# Mutating a minibinder against an N-acetyltransferase domain-containing protein

Target, an N-acetyltransferase domain-containing protein or one domain of it: MADWEIRPASAADVEAVAELRAVVLRADLERLGRYDEQRVRQRLRNAFVPAHTWVVEVGDAFAGCVSLRPAGDARWLEHFYLAPHLQGSGIGTAVLRGLLEQCDRDGTLVRLNVLQGSPARRLYERHGFTLETEDPVDVFMVREPALPVRDK

Starting binder, 66 residues: PEWPAEAAQMSPEEKLKFRQFMQARYQRRHEKRLEAIAAGEDPEDVDAELDQNFEKDFYEWEDEQQ

This is the structural model for those sequences.
């Protein structure tokens, strides 16, 4: 299985993340009639905050990213992308599980949105996310932190 | 942007008020996104605008609570 690691992002990562976003979201955005090559990249550049972002590396190569942005009483999980050749490898599940375990320890509510029809919705549902609201473009989901196990 | 990111360190009353602010904000986002979609506009512009104004909106709301 591929060895992978996570490191903090820096400003130097922005273009790699923007390119990966365009690749990962293309099929869903095209299905919704909303794919624009320049806009999909520029949205990432405008929203990119390295301090909230981690890069996934495989063999010292950029392979993915994830952001966990402070958002009031919650954290917003966003920009969670993995290179297509690594999808189905278990890396995405491992990253998500690790982040959510930290949020549980912190007592942090997590929110996210996915494009309508995205297969990622099922992944998030399996990890405790439920529908909060939706519109014709996006599904908004929320996850309550796991309660502490009552100890003896 | 600087937010009251220490929600877990707020008093119970402050947490309740902050949660009320966030609930109203998410409802406002939903309504604005529906308007944008109906107008043929990009709903992500709504998200970006609200995110950019988060700190300002919160402090204005907080001042109004006093």
């Amino acid at each position: 299985m591929a060895d992978w690691e996570i490191r903090p992002a820096s400003a130097a990562d922005v273009e790699a993340v923007a390119e990966l976003r365009a690749v990962v979201l293309r099929a869903d955005l095209e299905r919704l009639g909303r794919y624009d090559e320049q806009r999909v990249r520029q949205r990432l550049r405008n929203a990119f905050v390295p301090a909230h972002t981690w890069v996934v590396e495989v063999g010292d190569a950029f392979a993915g990213c994830v952001s966990l942005r402070p958002a009031g009483d919650a954290r917003w999980l966003e920009h969670f992308y993995l290179a297509p050749h690594l999808q189905g490898s278990g890396i995405g599940t491992a990253v998500l599980r690790g982040l959510l375990e930290q949020c549980d320890r912190d007592g942090t509510l997590v929110r996210l949105n996915v494009l309508q029809g995205s297969p990622a919705r099922r992944l998030y549902e399996r990890h405790g996310f439920t529908l909060e609201t939706e519109d014709p473009v996006d599904v908004f989901m929320v996850r309550e932190p796991a309660l502490p196990v009552r100890d003896k | 942007p600087e937010w009251p990111a220490e929600a877990a360190q707020m008093s119970p009353e402050e947490k309740l008020k902050f949660r009320q602010f966030m609930q109203a904000r998410y409802q406002r986002r939903h309504e604005k996104r529906l308007e944008a979609i109906a107008a043929g506009e990009d709903p992500e512009d709504v998200d970006a605008e609200l995110d950019q104004n988060f700190e300002k909106d919160f402090y204005e709301w907080e001042d109004e609570q006093q």

The binder's second helix lies across the target's strands, reaching from a loop at Gly72 and Asp73, past Trp76 and Phe140, to a turn where Asp135 and Asp138 flank Pro136 and Val137. Its third helix faces a basic patch that includes target Arg21 and Arg43.

All structures and effects on binding described here are computed, not measured. Each mutant is made from, and compared with, the working design, meaning the best design so far.

## The second helix and its neighbors

The first mutant changes arginine 29 to leucine and aspartate 45 to tryptophan, and predicted affinity is far lower. Binder Arg29, on the second helix, originally rests against target Phe140, while Asp45, on the third, forms a salt bridge with target Arg43. The mutant cannot be placed reliably on the target. Trading a charge pair for a bulky ring may be costly, but either mutation could be responsible.

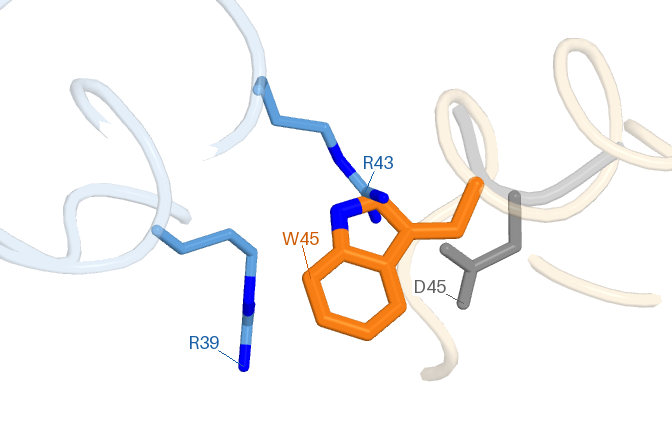
Aspartate 45 to tryptophan, overlaid on the earlier pose near target Arg39 and Arg43, with the old side chain gray, the new one orange and target residues blue. The close-ups each come from a single predicted structure, whose polar contacts are dashed; only those that persist from model to model count as bonds in the text.

Changing isoleucine 37 to lysine, on the second helix, brings a large predicted loss. The isoleucine fits against target Asp135, Pro136 and Val137, whereas the lysine mutant has no dependable pose. Despite the aspartates nearby, this spot seems to call for a branched hydrocarbon rather than a flexible, charged chain.

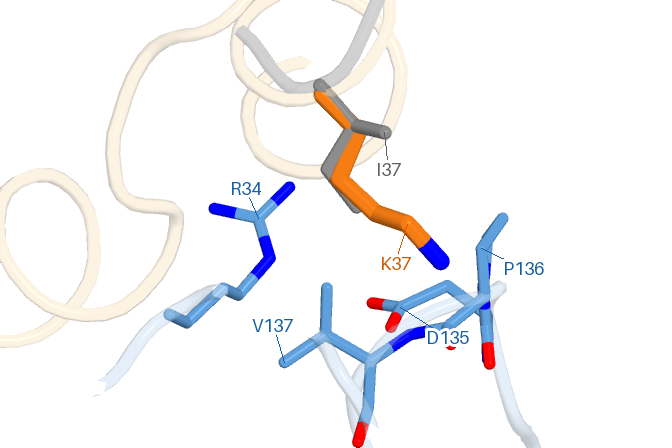
Isoleucine 37 to lysine, overlaid on the earlier pose beside target Arg34, Asp135, Pro136 and Val137.

With histidine 30 to methionine, on the same helix, predicted affinity decreases. A hydrogen bond to target Thr133 gives way to packing against Thr133 and Phe140. Elsewhere, binder Tyr26 gains contact with target Glu132, and binder Arg19 loses its salt bridge to target Asp73. The added packing apparently does not repay the polar contacts lost.

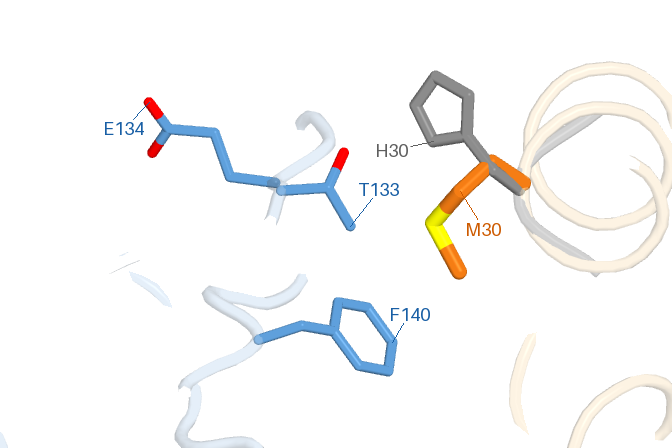
Histidine 30 to methionine, with target Thr133, Glu134 and Phe140.

Mutating isoleucine 37 to valine lowers predicted affinity. Valine still touches target Pro136 but, one carbon shorter, no longer reaches Asp135 or Val137. This suggests that the position needs reach as well as hydrophobicity.

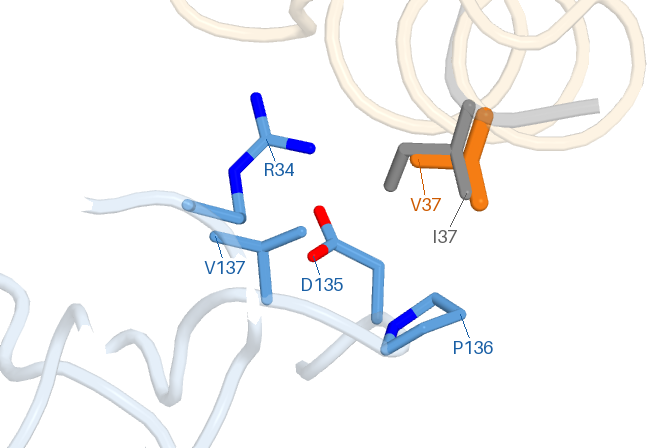
Isoleucine 37 to valine, with target Arg34, Asp135, Pro136 and Val137.

Arginine 29 to serine, together with proline 43 to alanine, gives a large predicted loss. In the working design, Arg29 lies on target Phe140, and Pro43, on the third helix, meets target Val137. No trustworthy complex emerges for the mutant. Both replacements offer less surface for packing, a plausible cause, though their effects cannot be separated.

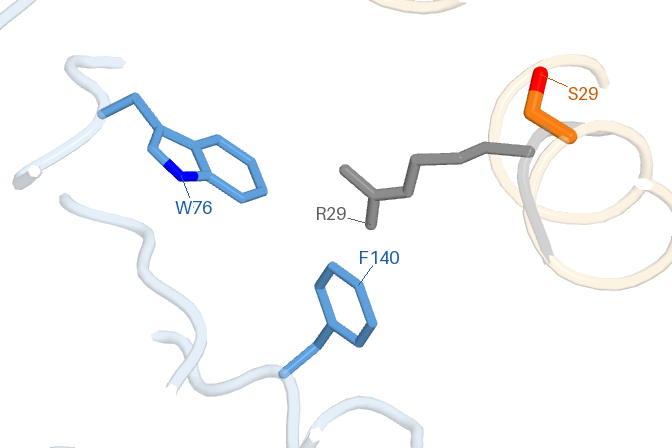
Arginine 29 to serine, overlaid on the earlier pose near target Trp76 and Phe140.

When arginine 19 to tyrosine is paired with aspartate 45 to leucine, predicted affinity decreases sharply. Arg19, on the binder's second helix, pairs with target Asp73, as binder Asp45 does with target Arg43. The mutant's placement is uncertain, but neither neutral replacement can form a salt bridge, which may explain the loss. The starting sequence remains the working design.

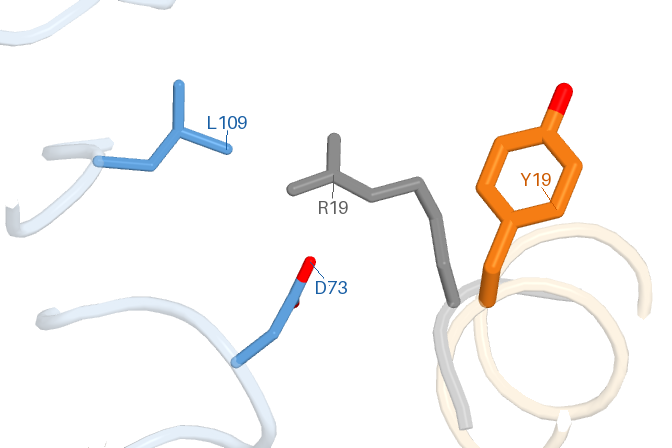
Arginine 19 to tyrosine, overlaid on the earlier pose near target Asp73 and Leu109.

## The target's Gly72 loop and basic patch

The next mutant combines glutamate 6 to histidine with phenylalanine 18 to leucine, and predicted affinity is higher. Position 6, on the first helix, has no lasting target contact in either form. Leu18, on the second, lies against target Gly72 and Asp73 as phenylalanine does, and binder Glu41 gains a backbone hydrogen bond to target Arg34. A smaller side chain may settle more easily against the loop, although this mutant alone cannot assign credit. Both mutations enter the working design.

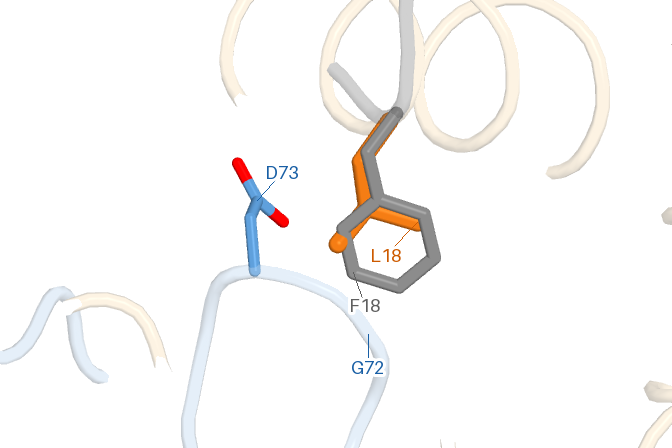
Phenylalanine 18 to leucine, with target Gly72 and Asp73.

Alanine 48 to glutamate, on the third helix, leaves predicted affinity about the same. Unlike alanine, glutamate reaches the target, forming a salt bridge with Arg43 and a hydrogen bond with Asn46. Meanwhile binder His30 loses its hydrogen bond to target Thr133, perhaps offsetting them. The mutation is not kept.

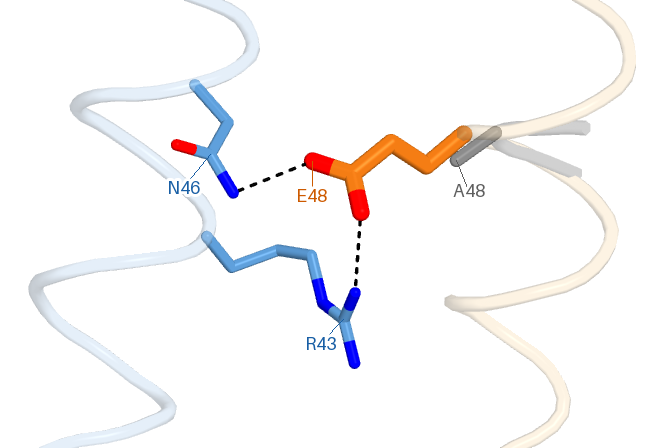
Alanine 48 to glutamate, with target Arg43 and Asn46.

Arginine 33 to lysine plus aspartate 45 to glycine produces a large predicted loss. Arg33, on the second helix, bridges target Asp135 and Asp138 and leans on Asp138 and Phe140, while binder Asp45 pairs with target Arg43. The mutant has no reliable pose. Lysine keeps the charge but lacks arginine's broad, flat guanidinium group, and glycine both removes a charge and tends to loosen helices, so either could contribute.

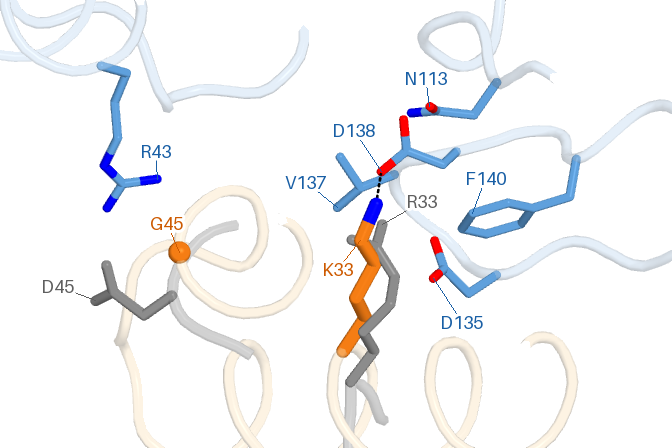
Arginine 33 to lysine and aspartate 45 to glycine, with target residues including Arg43, Asp135, Asp138 and Phe140.

With leucine 50 to phenylalanine and aspartate 51 to asparagine, both on the third helix, predicted affinity increases. Position 50 makes no consistent target contact before or after, and Asn51 only grazes target Arg69, where aspartate forms a salt bridge. Binder Arg19 gains packing against target Leu109, but the contacts do not clearly explain the gain. Both mutations are carried forward.

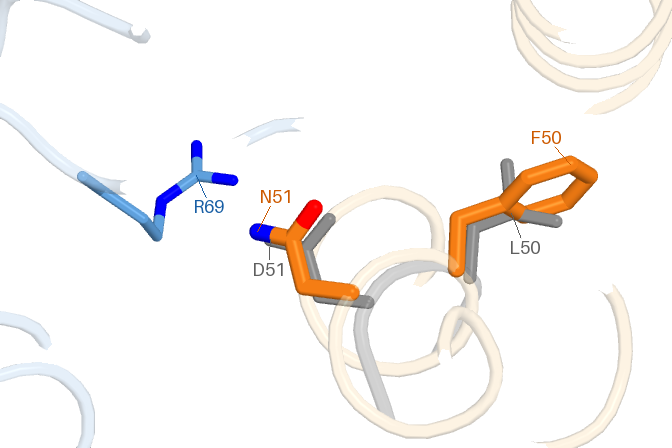
Leucine 50 to phenylalanine and aspartate 51 to asparagine, with target Arg69.

## Charged positions across the binder's helices

Changing histidine 6 to glutamate restores the starting residue, and predicted affinity is essentially unchanged. In the current working design, His6 touches target Arg75. Glutamate instead lies against target Asp106, with a backbone hydrogen bond to it and a hydrogen bond to Thr108. This indifference suggests that Leu18 accounts for the earlier paired gain. His6 stays.

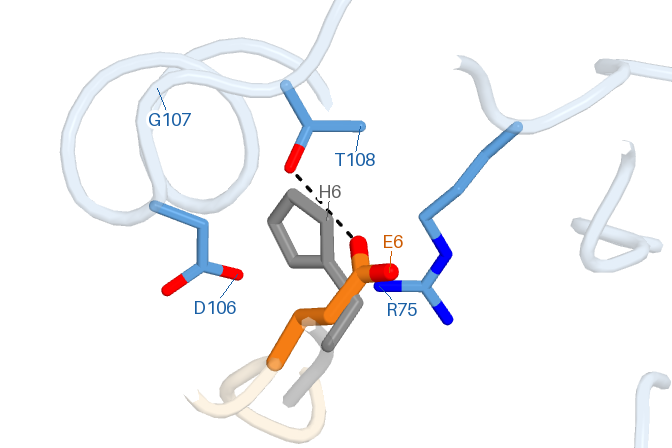
Histidine 6 to glutamate, with target Arg75, Asp106, Gly107 and Thr108.

For arginine 19 to lysine with arginine 33 to alanine, predicted affinity is much lower. Binder Arg19 now contacts target Asp73 and Leu109 and pairs with Glu144, despite the like charge of target Arg111 nearby. The mutant's contacts cannot be read with confidence. Alanine cannot replace Arg33's bridges to target Asp135 and Asp138, a likely cost, though the lysine may also matter.

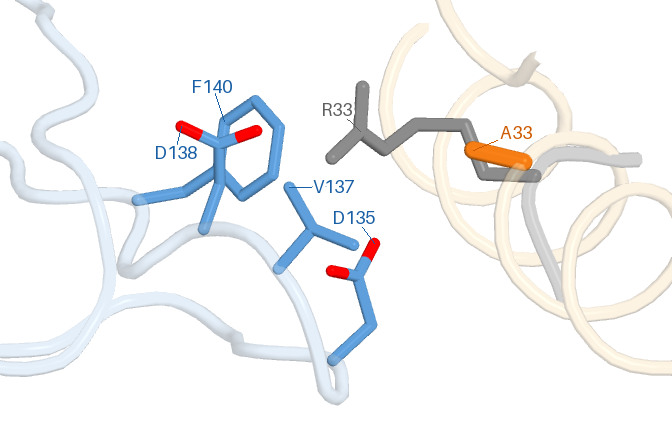
Arginine 33 to alanine, overlaid on the earlier pose near target Asp135, Val137, Asp138 and Phe140.

Alanine 48 to glutamate recurs in the updated working design, with no appreciable change in predicted affinity. The glutamate adds packing and a salt bridge with target Arg43. That arginine already pairs with binder Asp42, Glu44 and Asp45, so another acid may be redundant. Ala48 remains.

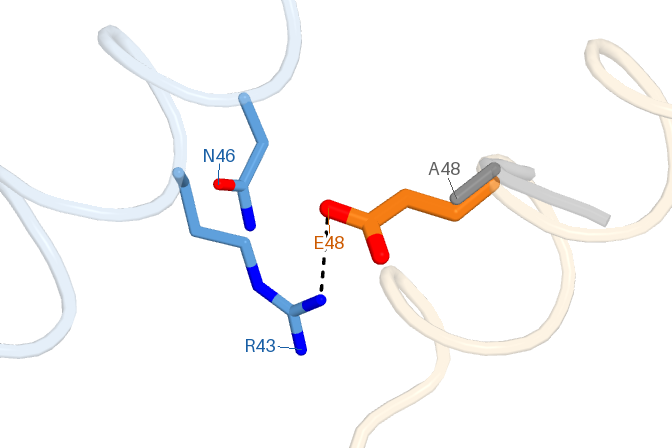
Alanine 48 to glutamate, beside target Arg43 and Asn46.

Glutamate 44 to glutamine with aspartate 45 to glutamate causes a steep predicted loss. On the third helix, Glu44 bridges target Arg21 and Arg43, and Asp45 also pairs with Arg43. The mutant adopts a different pose in which neither new residue holds a target contact. Although each swap looks conservative, one removes a charge and the other moves one outward, which may disrupt a closely fitted network.

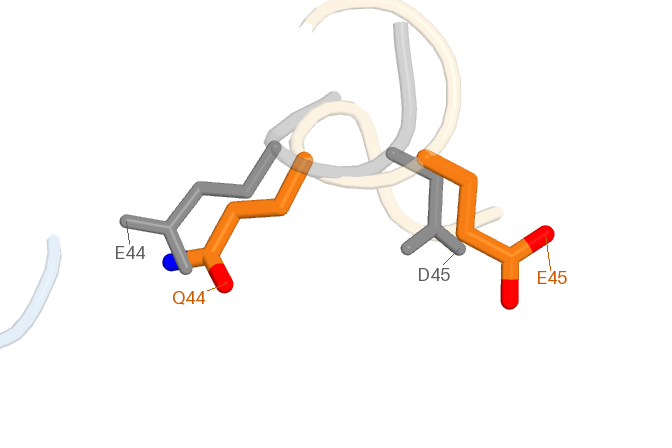
Glutamate 44 to glutamine and aspartate 45 to glutamate, with the old binder overlaid on the new pose and no target residue close enough to draw.

## The binder's first and second helices

After tryptophan 3 to tyrosine and methionine 22 to tyrosine, predicted affinity stays about level. Trp3, on the first helix, is modelled here against target Ile6, Trp54, Val66, Gly98, Leu99 and Gln102, contacts that Tyr3 gives up. Tyr22, on the second helix, keeps methionine's contact with target Gly72 and Asp73. Binder Tyr26 gains a hydrogen bond to target Asp73, and binder Phe54 meets target Ala71. These changes may cancel, or the tryptophan's contacts may be worth little. Neither mutation is kept.

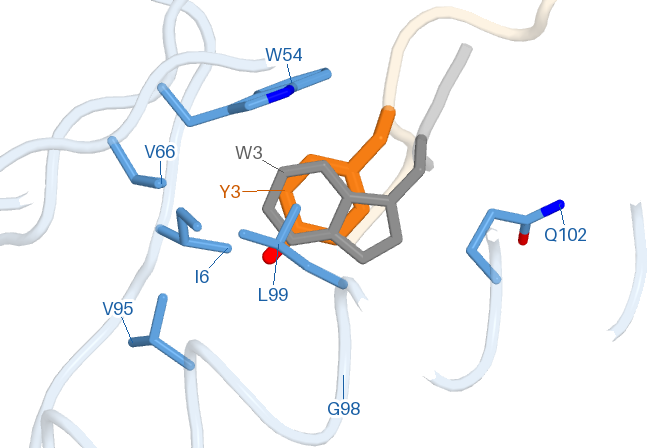
Tryptophan 3 to tyrosine, with target residues including Ile6, Trp54, Val66 and Leu99.

Combining arginine 19 to alanine with arginine 33 to methionine greatly decreases predicted affinity. No convincing pose remains. Alanine cannot reproduce Arg19's salt bridge to target Glu144, and methionine, though long enough to pack, has no charge for target Asp135 and Asp138. Lost charge pairing is a reasonable explanation, but each position's share is unknown.

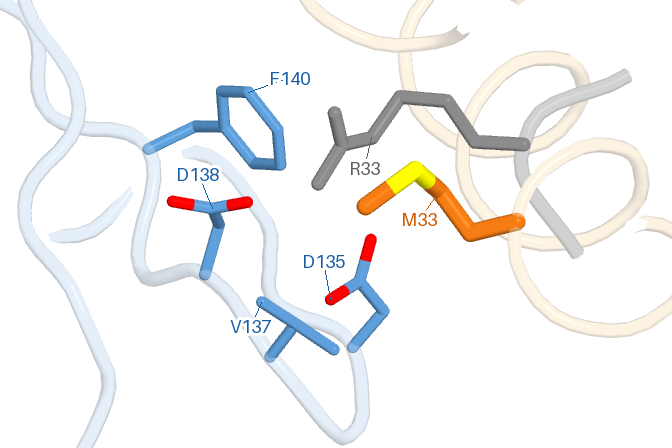
Arginine 33 to methionine, with target Asp135, Val137, Asp138 and Phe140.

Methionine 10 to phenylalanine, in the loop between the first two helices, yields a predicted gain. Neither residue is in steady contact with the target, so direct contacts offer no explanation, though an effect on the binder's own packing is possible. Phe10 joins the working design.

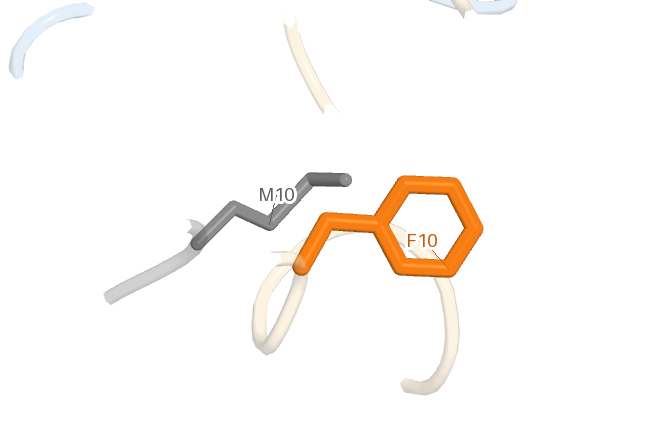
Methionine 10 to phenylalanine, with no target residue close enough to draw.

With leucine 18 to tyrosine, predicted affinity is lower. Tyrosine still touches target Gly72 and Asp73, but the pose shifts. Binder Trp3, which in this working design lies on target Pro70, Ala71 and Gly72, moves to target Ile6 and Trp54, and binder Pro1 meets target Trp4. Taken with the earlier phenylalanine, this suggests that an aromatic ring suits position 18 less well than leucine, which is retained.

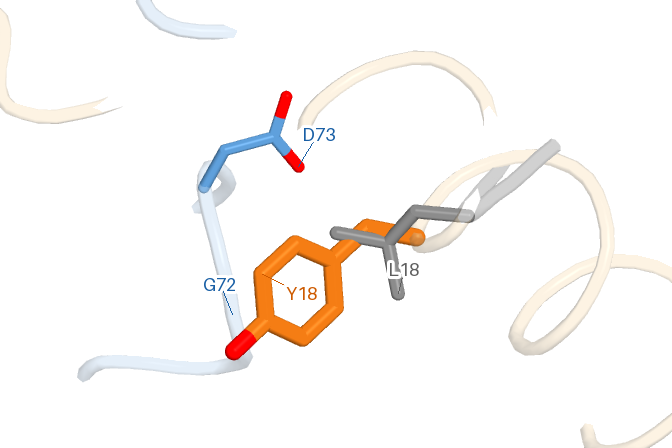
Leucine 18 to tyrosine, with target Gly72 and Asp73.

## The whole interface

The best design overall is the last working design: PEWPAHAAQFSPEEKLKLRQFMQARYQRRHEKRLEAIAAGEDPEDVDAEFNQNFEKDFYEWEDEQQ

It carries glutamate 6 to histidine, methionine 10 to phenylalanine, phenylalanine 18 to leucine, leucine 50 to phenylalanine and aspartate 51 to asparagine. Its predicted affinity is far higher than the starting binder's, and its interface is modelled with confidence.

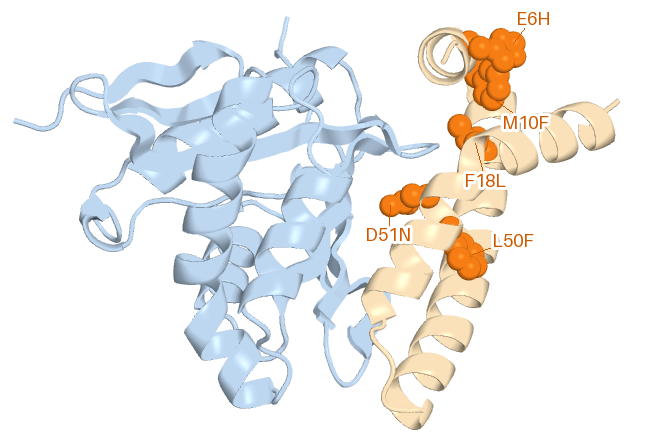
The final complex, with the target pale blue, the binder pale orange and side chains that differ from the start as orange spheres.

The predictions favor well-sized aliphatic side chains at both ends of the second helix's contact surface: Leu18 against the target's Gly72 loop and Ile37 against its Pro136 turn. They disfavor aromatic rings at 18, and valine or lysine at 37. Between these, binder Met22, Tyr26 and Arg29 cover target Gly72, Trp76 and Phe140, respectively. Histidine is preferred to methionine at 30, although its hydrogen bond is absent from the final model.

The predictions also favor keeping complementary charges: binder Arg33 for target Asp135 and Asp138, binder Arg19 for target Glu144, and the binder's acidic cluster of Asp42, Glu44 and Asp45 around target Arg43. The evidence comes from contacts and paired mutations, so it supports preserving this arrangement without ranking its members. An extra salt bridge from position 48 brings no predicted gain, whereas a position off the interface, such as 10, can be worth varying.